# Mutating a helical minibinder against a bacterial nucleotidyltransferase

The target, a bacterial nucleotidyltransferase: MQETYYLDKLYPLQDDVLAIVKGLNLNFYLTGGTALGRCYLNHRYSDDLDFFMNDSDNFKAECSTAINALKNRWTCDVAATSETFARIFLRKENLTLKVDFVNDVPRHYGKIQGFPIFHRVDSWRNILSNKLCALSRSEFKMYLSQSRRVHRGNAFKWASPKNQFLMMNYKF

The starting 72-residue binder: MRELEERLKELEELYEDASRLYKMIENEEDEDSEDDREYKEDELEKLAIIKEILKRKIEILEEEIERERRRR

Predicted starting complex, target first:
Amino acid sequence: MQETYYLDKLYPLQDDVLAIVKGLNLNFYLTGGTALGRCYLNHRYSDDLDFFMNDSDNFKAECSTAINALKNRWTCDVAATSETFARIFLRKENLTLKVDFVNDVPRHYGKIQGFPIFHRVDSWRNILSNKLCALSRSEFKMYLSQSRRVHRGNAFKWASPKNQFLMMNYKF
Amino acid sequence: MRELEERLKELEELYEDASRLYKMIENEEDEDSEDDREYKEDELEKLAIIKEILKRKIEILEEEIERERRRR
């Protein structure tokens, strides 16, 4: 059953990885579909772990620290690396867990906060913004960045088609 | 065609995520201050706009998929 696979197999592996990364006191925060699904919505299962930080000079050093710690525990295949990205696959028995590390752009929306599974979990605003940017990278980011600084009685006056287009194109 | 259908699935999942977030915030207890009420209203307005944009993108993509089916 799909539920048994996640609850009895994959999620326990995710939790073991989260515990190790937590113990390293890194600047990565947990984001992506697993953060959204496990911490906020609990409406569907998610396979991967995504650890982000924002425009940090420490990215490569923290990646090395995390990957080395995880290699001590599981078979680890490093699938890709670059200046801003690393992807590994951890294997335990018949399980494979993809873990991504990303040095994202400087902008981050909302606050990092603690949840039972991890002490630094992304805001749902930033998770949603990143998912929208991946699908249509220019269209949605500004709406989630809006605060009470936007006119209160007219909080979404940027909702006009032209303003929406301009606001959605700003993340990069 | 498969790429379009995968994108539609992703948009639909995102619409569901936004709808669930809307309901989560709508159901939060918020009597503590006027600032909490204003924050909640601001967040719900943002989510409503995002949901409307996603709905429109889903409609456009559904039309595009239908056009591609007829072309075949």
């Amino acid at each position: 059953m799909q539920e048994t696979y996640y609850l009895d197999k994959l999620y326990p592996l995710q939790d073991d990885v989260l515990a190790i990364v937590k113990g390293l006191n890194l600047n990565f925060y947990l984001t992506g579909g697993t953060a959204l699904g496990r911490c906020y919505l609990n409406h569907r299962y998610s396979d991967d772990l995504d650890f982000f930080m924002n425009d940090s000079d420490n990215f490569k050093a923290e990646c090395s620290t995390a990957i080395n710690a995880l290699k001590n525990r599981w078979t680890c295949d490093v699938a890709a690396t670059s200046e801003t990205f690393a992807r590994i696959f951890l294997r335990k028995e018949n399980l494979t867990l993809k873990v991504d590390f990303v040095n994202d752009v400087p902008r981050h929306y909302g606050k990092i906060q603690g949840f039972p599974i991890f002490h630094r979990v992304d805001s749902w605003r930033n998770i949603l913004s990143n998912k929208l940017c991946a699908l249509s990278r220019s269209e949605f980011k500004m709406y989630l960045s809006q605060s009470r600084r936007v006119h209160r009685g007219n909080a979404f006056k940027w909702a006009s088609p032209k303003n929406q287009f301009l606001m959605m194109n700003y993340k990069f | 065609m498969r790429e379009l259908e995968e994108r539609l699935k992703e948009l639909e999942e995102l619409y569901e995520d936004a709808s669930r977030l809307y309901k989560m915030i709508e159901n939060e207890e918020d009597e503590d201050s006027e600032d909490d009420r204003e924050y909640k209203e601001d967040e719900l307005e943002k989510l409503a706009i995002i949901k409307e944009i996603l709905k429109r993108k889903i409609e456009i993509l559904e039309e595009e998929i239908e056009r591609e089916r007829r072309r075949r």

The site is largely helical. Binder helix 1 lies against target L36, L41, H43, R44, W124 and the stretch from L128 to L135. Helix 2 shares some of that surface and reaches target R125, E139, F140 and Y143. All structures, and all verdicts on binding, are computed rather than measured.

## Trial 1: D17S and Y39F

The D17S/Y39F variant is predicted to lose strength against the starting design. Binder D17 packs on target L36 and L41, hydrogen-bonds to H43 and forms a salt bridge with R44, whereas short, neutral serine hardly reaches that patch. Y39F removes the hydroxyl that bonds to target R125, and the pose shifts. Either loss could be responsible.

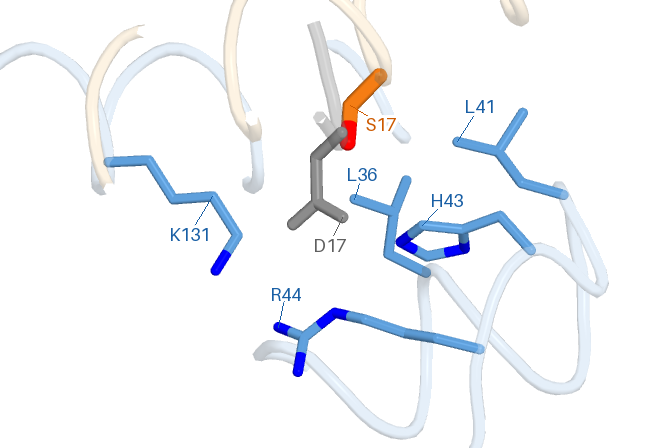
D17S near target L36, L41, H43, R44 and K131, with the old side chain gray, the new one orange and target residues blue. Each close-up shows one of several predicted models, with close polar atoms joined by dashes; the description keeps to bonds found in a majority of the models.

## Trial 2: K40I and E43L

K40I and E43L shift predicted binding very unfavorably, leaving no reliable pose. Binder K40 has no stable contact to lose, but E43 pairs with target R125. Leucine cannot replace that charge, a plausible but unisolated cause.

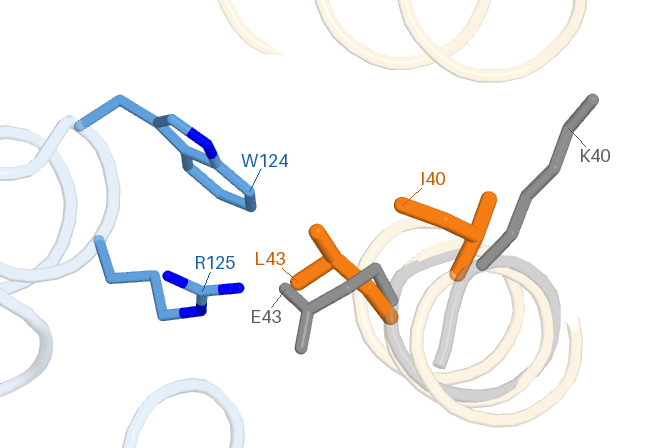
K40I and E43L overlaid on the earlier pose, near target W124 and R125.

## Trial 3: E13Q and D17E

If we introduce E13Q and D17E, we see tighter predicted binding. Glutamate at 17 keeps aspartate's contacts and adds packing on target H43, presumably through its extra methylene. Q13 rests on target R44, which E13 only grazes. The pose shifts, and binder R7 gains a hydrogen bond to target S138. Both mutations carry forward.

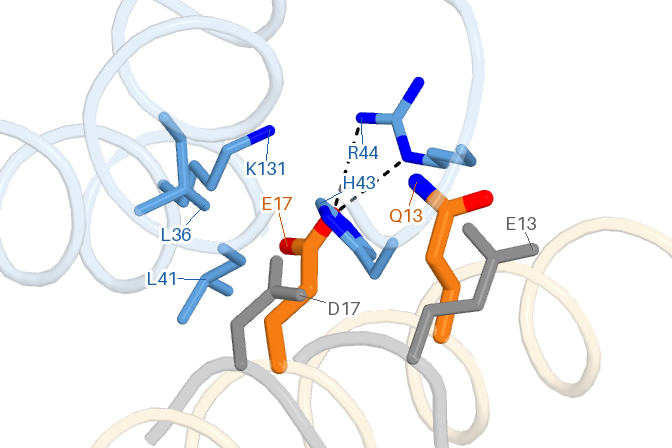
E13Q and D17E near target L36, L41, H43, R44 and K131.

## Trial 4: Y39F and D42N

Following Y39F and D42N, the target is expected to be bound far worse than by the running best. No dependable pose emerges. Neither binder position, both on helix 2, has a stable target contact in the running best, so the contacts don't explain this.

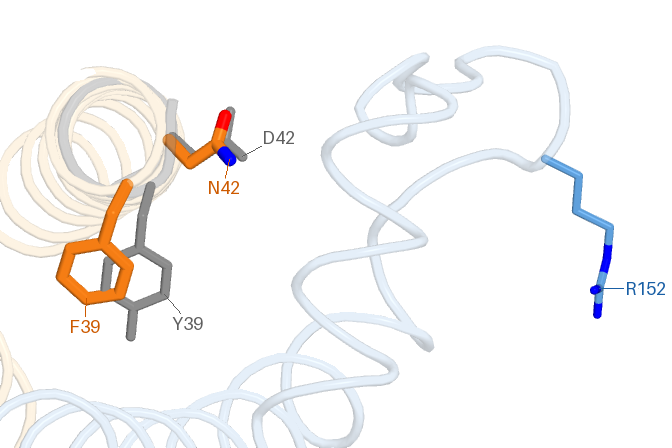
Y39F and D42N, shown with target R152.

## Trial 5: I25V and I60M

The I25V/I60M variant gains predicted strength over the running best. The smaller valine still packs on target W124, while flexible M60 brushes target Y143 where isoleucine has no lasting contact. The benefit may be indirect: binder L21 picks up target L128, I50 picks up L166, and E64 hydrogen-bonds to Q146. Both mutations are kept.

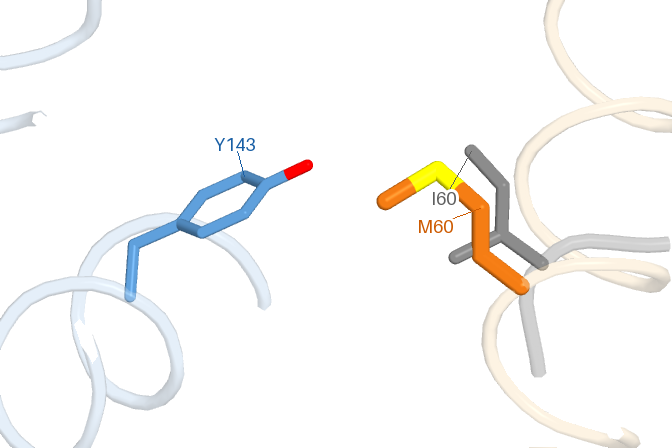
I60M beside target Y143.

## Trial 6: I50F and I53Q

Placed in the running best, I50F and I53Q shift modelled binding unfavorably. The bulkier F50 keeps target L132 but trades L166 and Y170 for L128 and F165. Polar Q53 keeps target L166 but gives up W158 and N163. The pose moves and binder E52 loses its salt bridge to target K162, suggesting a poorer fit along helix 2.

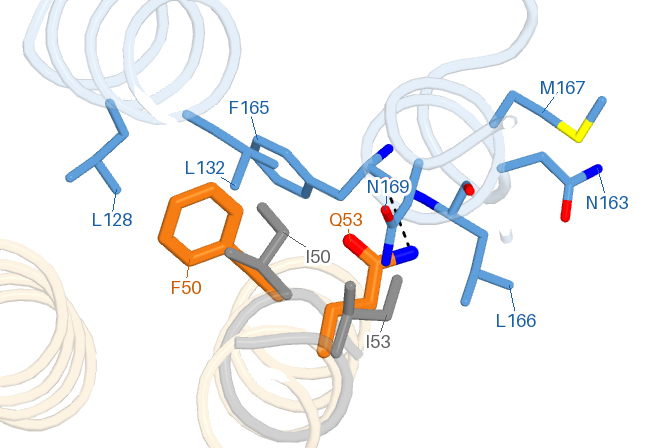
I50F and I53Q among target L128, L132, N163, F165, L166, M167 and N169.

## Trial 7: R7Q and L14H

Introduce R7Q and L14H, and predicted binding becomes far looser, with no trustworthy pose. Binder R7 hydrogen-bonds to the backbone of target L135 and packs on S138, while L14 lies against target K131. Glutamine may be too short, and histidine too polar for these leucine-rich surroundings.

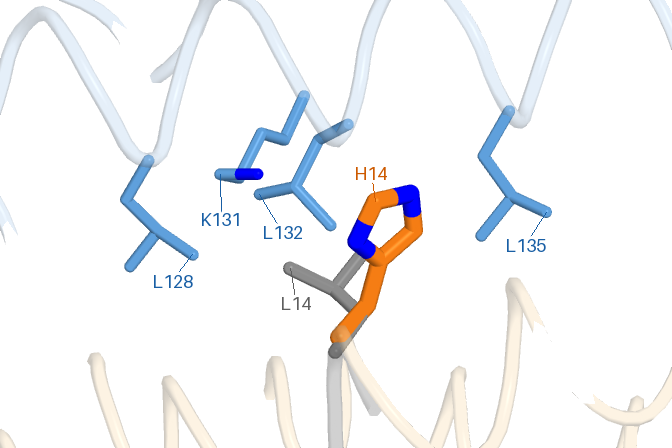
L14H overlaid on the earlier pose, near target L128, K131, L132 and L135.

## Trial 8: Q13E and K57H

After Q13E and K57H, the target should be bound about as well as by the running best, which stays unchanged. E13 lets go of target R44. H57 touches target E139 but lacks lysine's salt bridge and its packing on L135 and W158. New packing by binder L14 and E43 may compensate. The harmless-looking reversion at 13 hints that D17E matters more in trial 3.

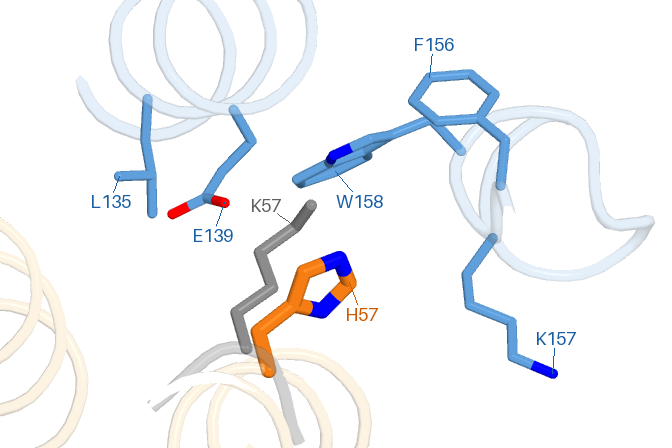
K57H near target L135, E139, F156, K157 and W158.

## Trial 9: I50V and K57Y

The I50V/K57Y variant roughly keeps the running best's predicted strength and is not adopted. V50 retains only target L132, and Y57 packs on target E139 without a salt bridge. Binder Y39 and E43 gain contacts with target R125. Once again, the charge at 57 looks dispensable.

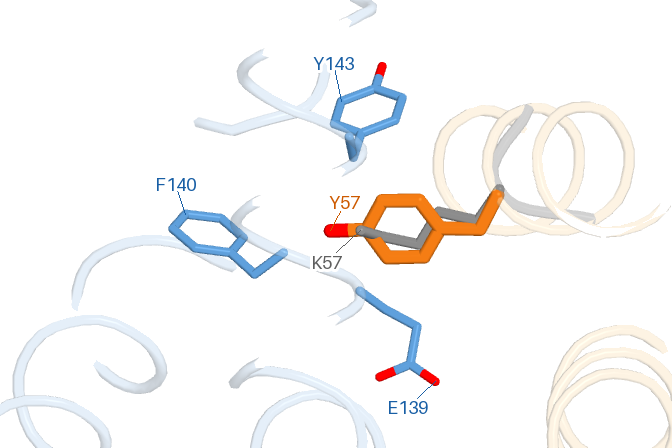
K57Y near target E139, F140 and Y143, with the old binder overlaid on the new pose.

## Trial 10: R20Y and E52D

R20Y and E52D leave computed binding about where it was, so neither is kept. Tyrosine covers target L41 and H43 as arginine does, suggesting that bulk counts for more than charge here. The shorter D52 loses the salt bridge to target K162 with no evident net cost.

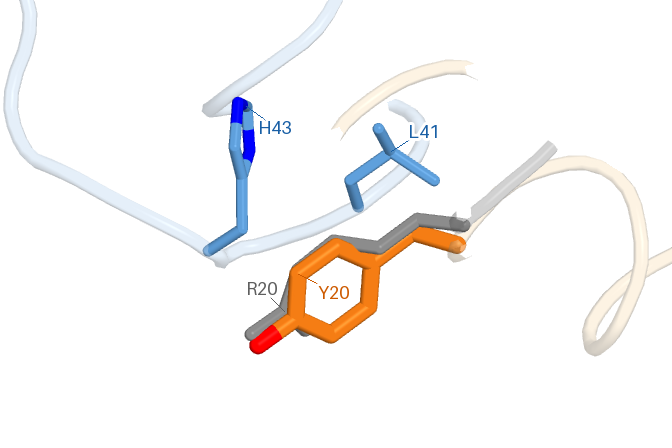
R20Y against target L41 and H43.

## Trial 11: L14Q and M24F

With L14Q and M24F, we see far looser predicted binding and no convincing pose. Glutamine puts a polar amide where leucine meets target K131, and rigid phenylalanine may not fit where methionine lies on target W124. Both polar replacements of L14 accompany a collapse, though neither is tested alone.

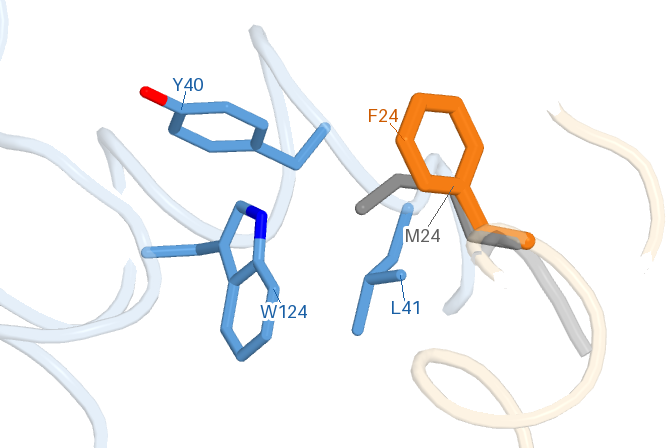
M24F overlaid on the earlier pose, near target Y40, L41 and W124.

## Trial 12: R7Q and L21V

Following R7Q and L21V, the target is predicted to be bound far worse. Q7 loses the bond to the target L135 backbone and only skims S138 and M142. The shorter V21 keeps target L41 and W124 but misses L128. R7Q is shared with trial 7, which makes it a suspect without clearing L21V.

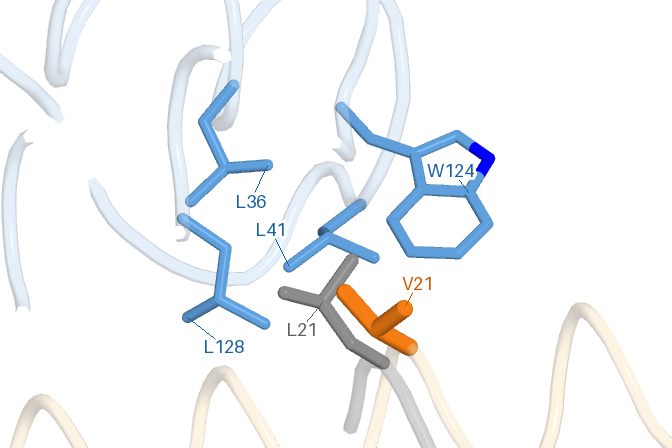
L21V near target L36, L41, W124 and L128.

## Trial 13: R7Y and L11E

The R7Y/L11E variant loses modelled strength against the running best. Y7 gives up the backbone hydrogen bond but packs on target S138 and M142. E11 replaces leucine's packing on target L135 with a negative charge near E139. That repulsion is a likely cost and could mask any benefit from the ring.

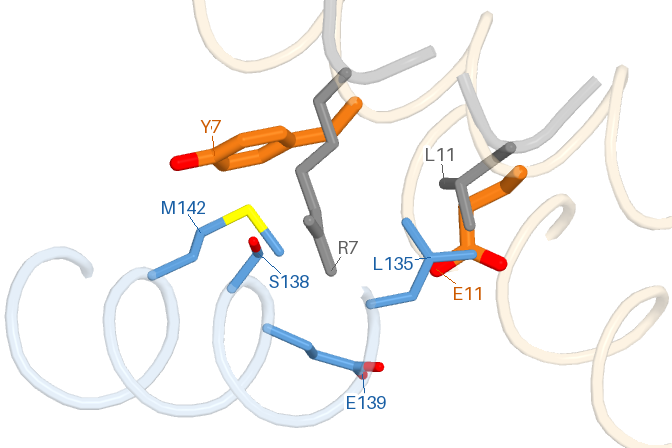
R7Y and L11E near target L135, S138, E139 and M142.

## Trial 14: R7F and I49S

R7F and I49S shift predicted binding favorably. F7 swaps arginine's hydrogen bond for broad packing across target L135, S138, E139 and M142, while S49 releases target K162 and F165. In the shifted pose, binder L4 reaches target M142, E10 bonds to S138 and L14 meets L132. Helix 1 appears to gain more than helix 2 gives up, and both mutations carry forward.

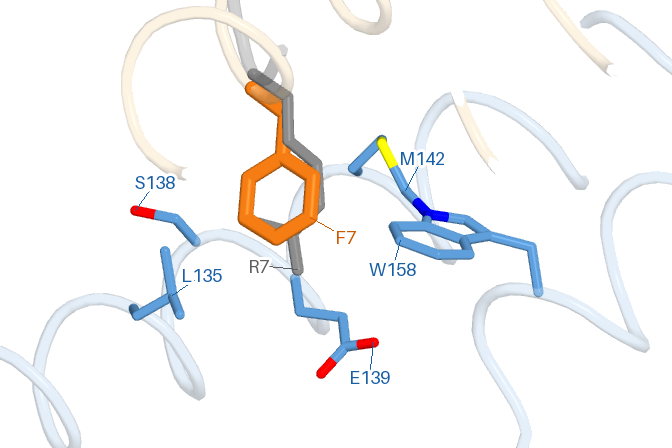
R7F near target L135, S138, E139, M142 and W158, with the old binder overlaid on the new pose.

## Trial 15: F7K and R20S

Introducing F7K and R20S gives looser computed binding. K7 only grazes target S138 and M142, and little S20 keeps target L41 but loses H43. The pose moves, undoing the recent gains by binder L4 and E10. Lost coverage at either position could explain it.

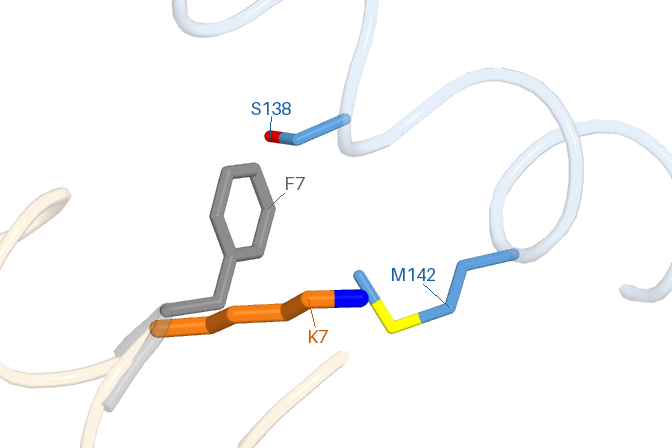
F7K near target S138 and M142, with the old binder overlaid on the new pose.

## Trial 16: L11T and D35G

After L11T and D35G, the target is expected to be bound about as well as by the running best, which stands. Threonine still packs on target L135, without the charge that glutamate brings. Binder position 35 has no stable target contact either way.

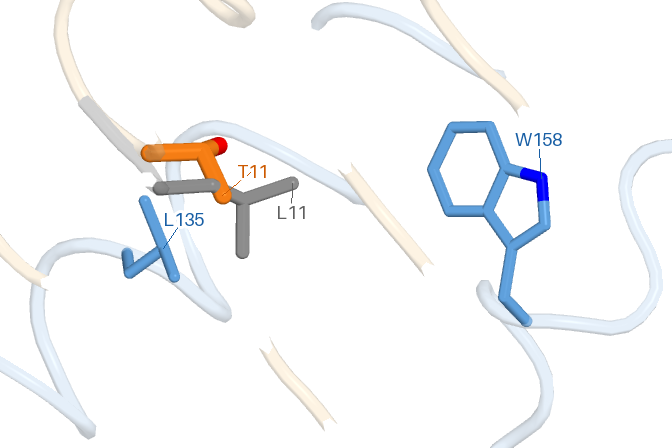
L11T near target L135 and W158.

## What this target wants

The overall best comes from trial 14. It carries R7F, E13Q, D17E, I25V, I49S and I60M, and is predicted to bind far better than the start, with a confidently modelled interface.

Its sequence: MRELEEFLKELEQLYEEASRLYKMVENEEDEDSEDDREYKEDELEKLASIKEILKRKIEMLEEEIERERRRR

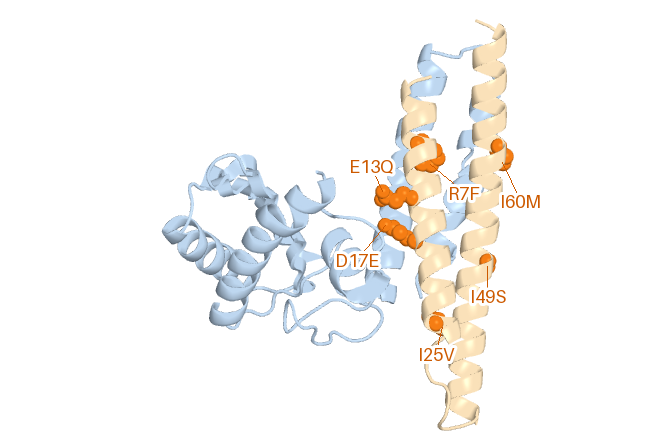
The final complex, with the target pale blue, the binder pale orange and side chains that differ from the start as orange spheres.

Because mutations come in pairs, individual preferences are inferences. On helix 1, the predictions favor phenylalanine at 7 across target L135 to M142, an uncharged side chain at 11, and leucines at 14 and 21 against the target's nonpolar surface. They favor glutamate at 17 for target H43, R44 and K131, a large residue at 20, and methionine at 24 with valine at 25 against target W124.

On helix 2, they favor keeping Y39 and E43 facing target R125, and aliphatic residues at 50 and 53 near target L132 and L166. M60 ends up against target W158, while positions 52 and 57 look tolerant.

The predictions argue for avoiding glutamine or lysine at 7, an acid at 11, polar residues at 14 or 53, serine at 17 or 20, phenylalanine at 24, 39 or 50, and loss of the charge at 43.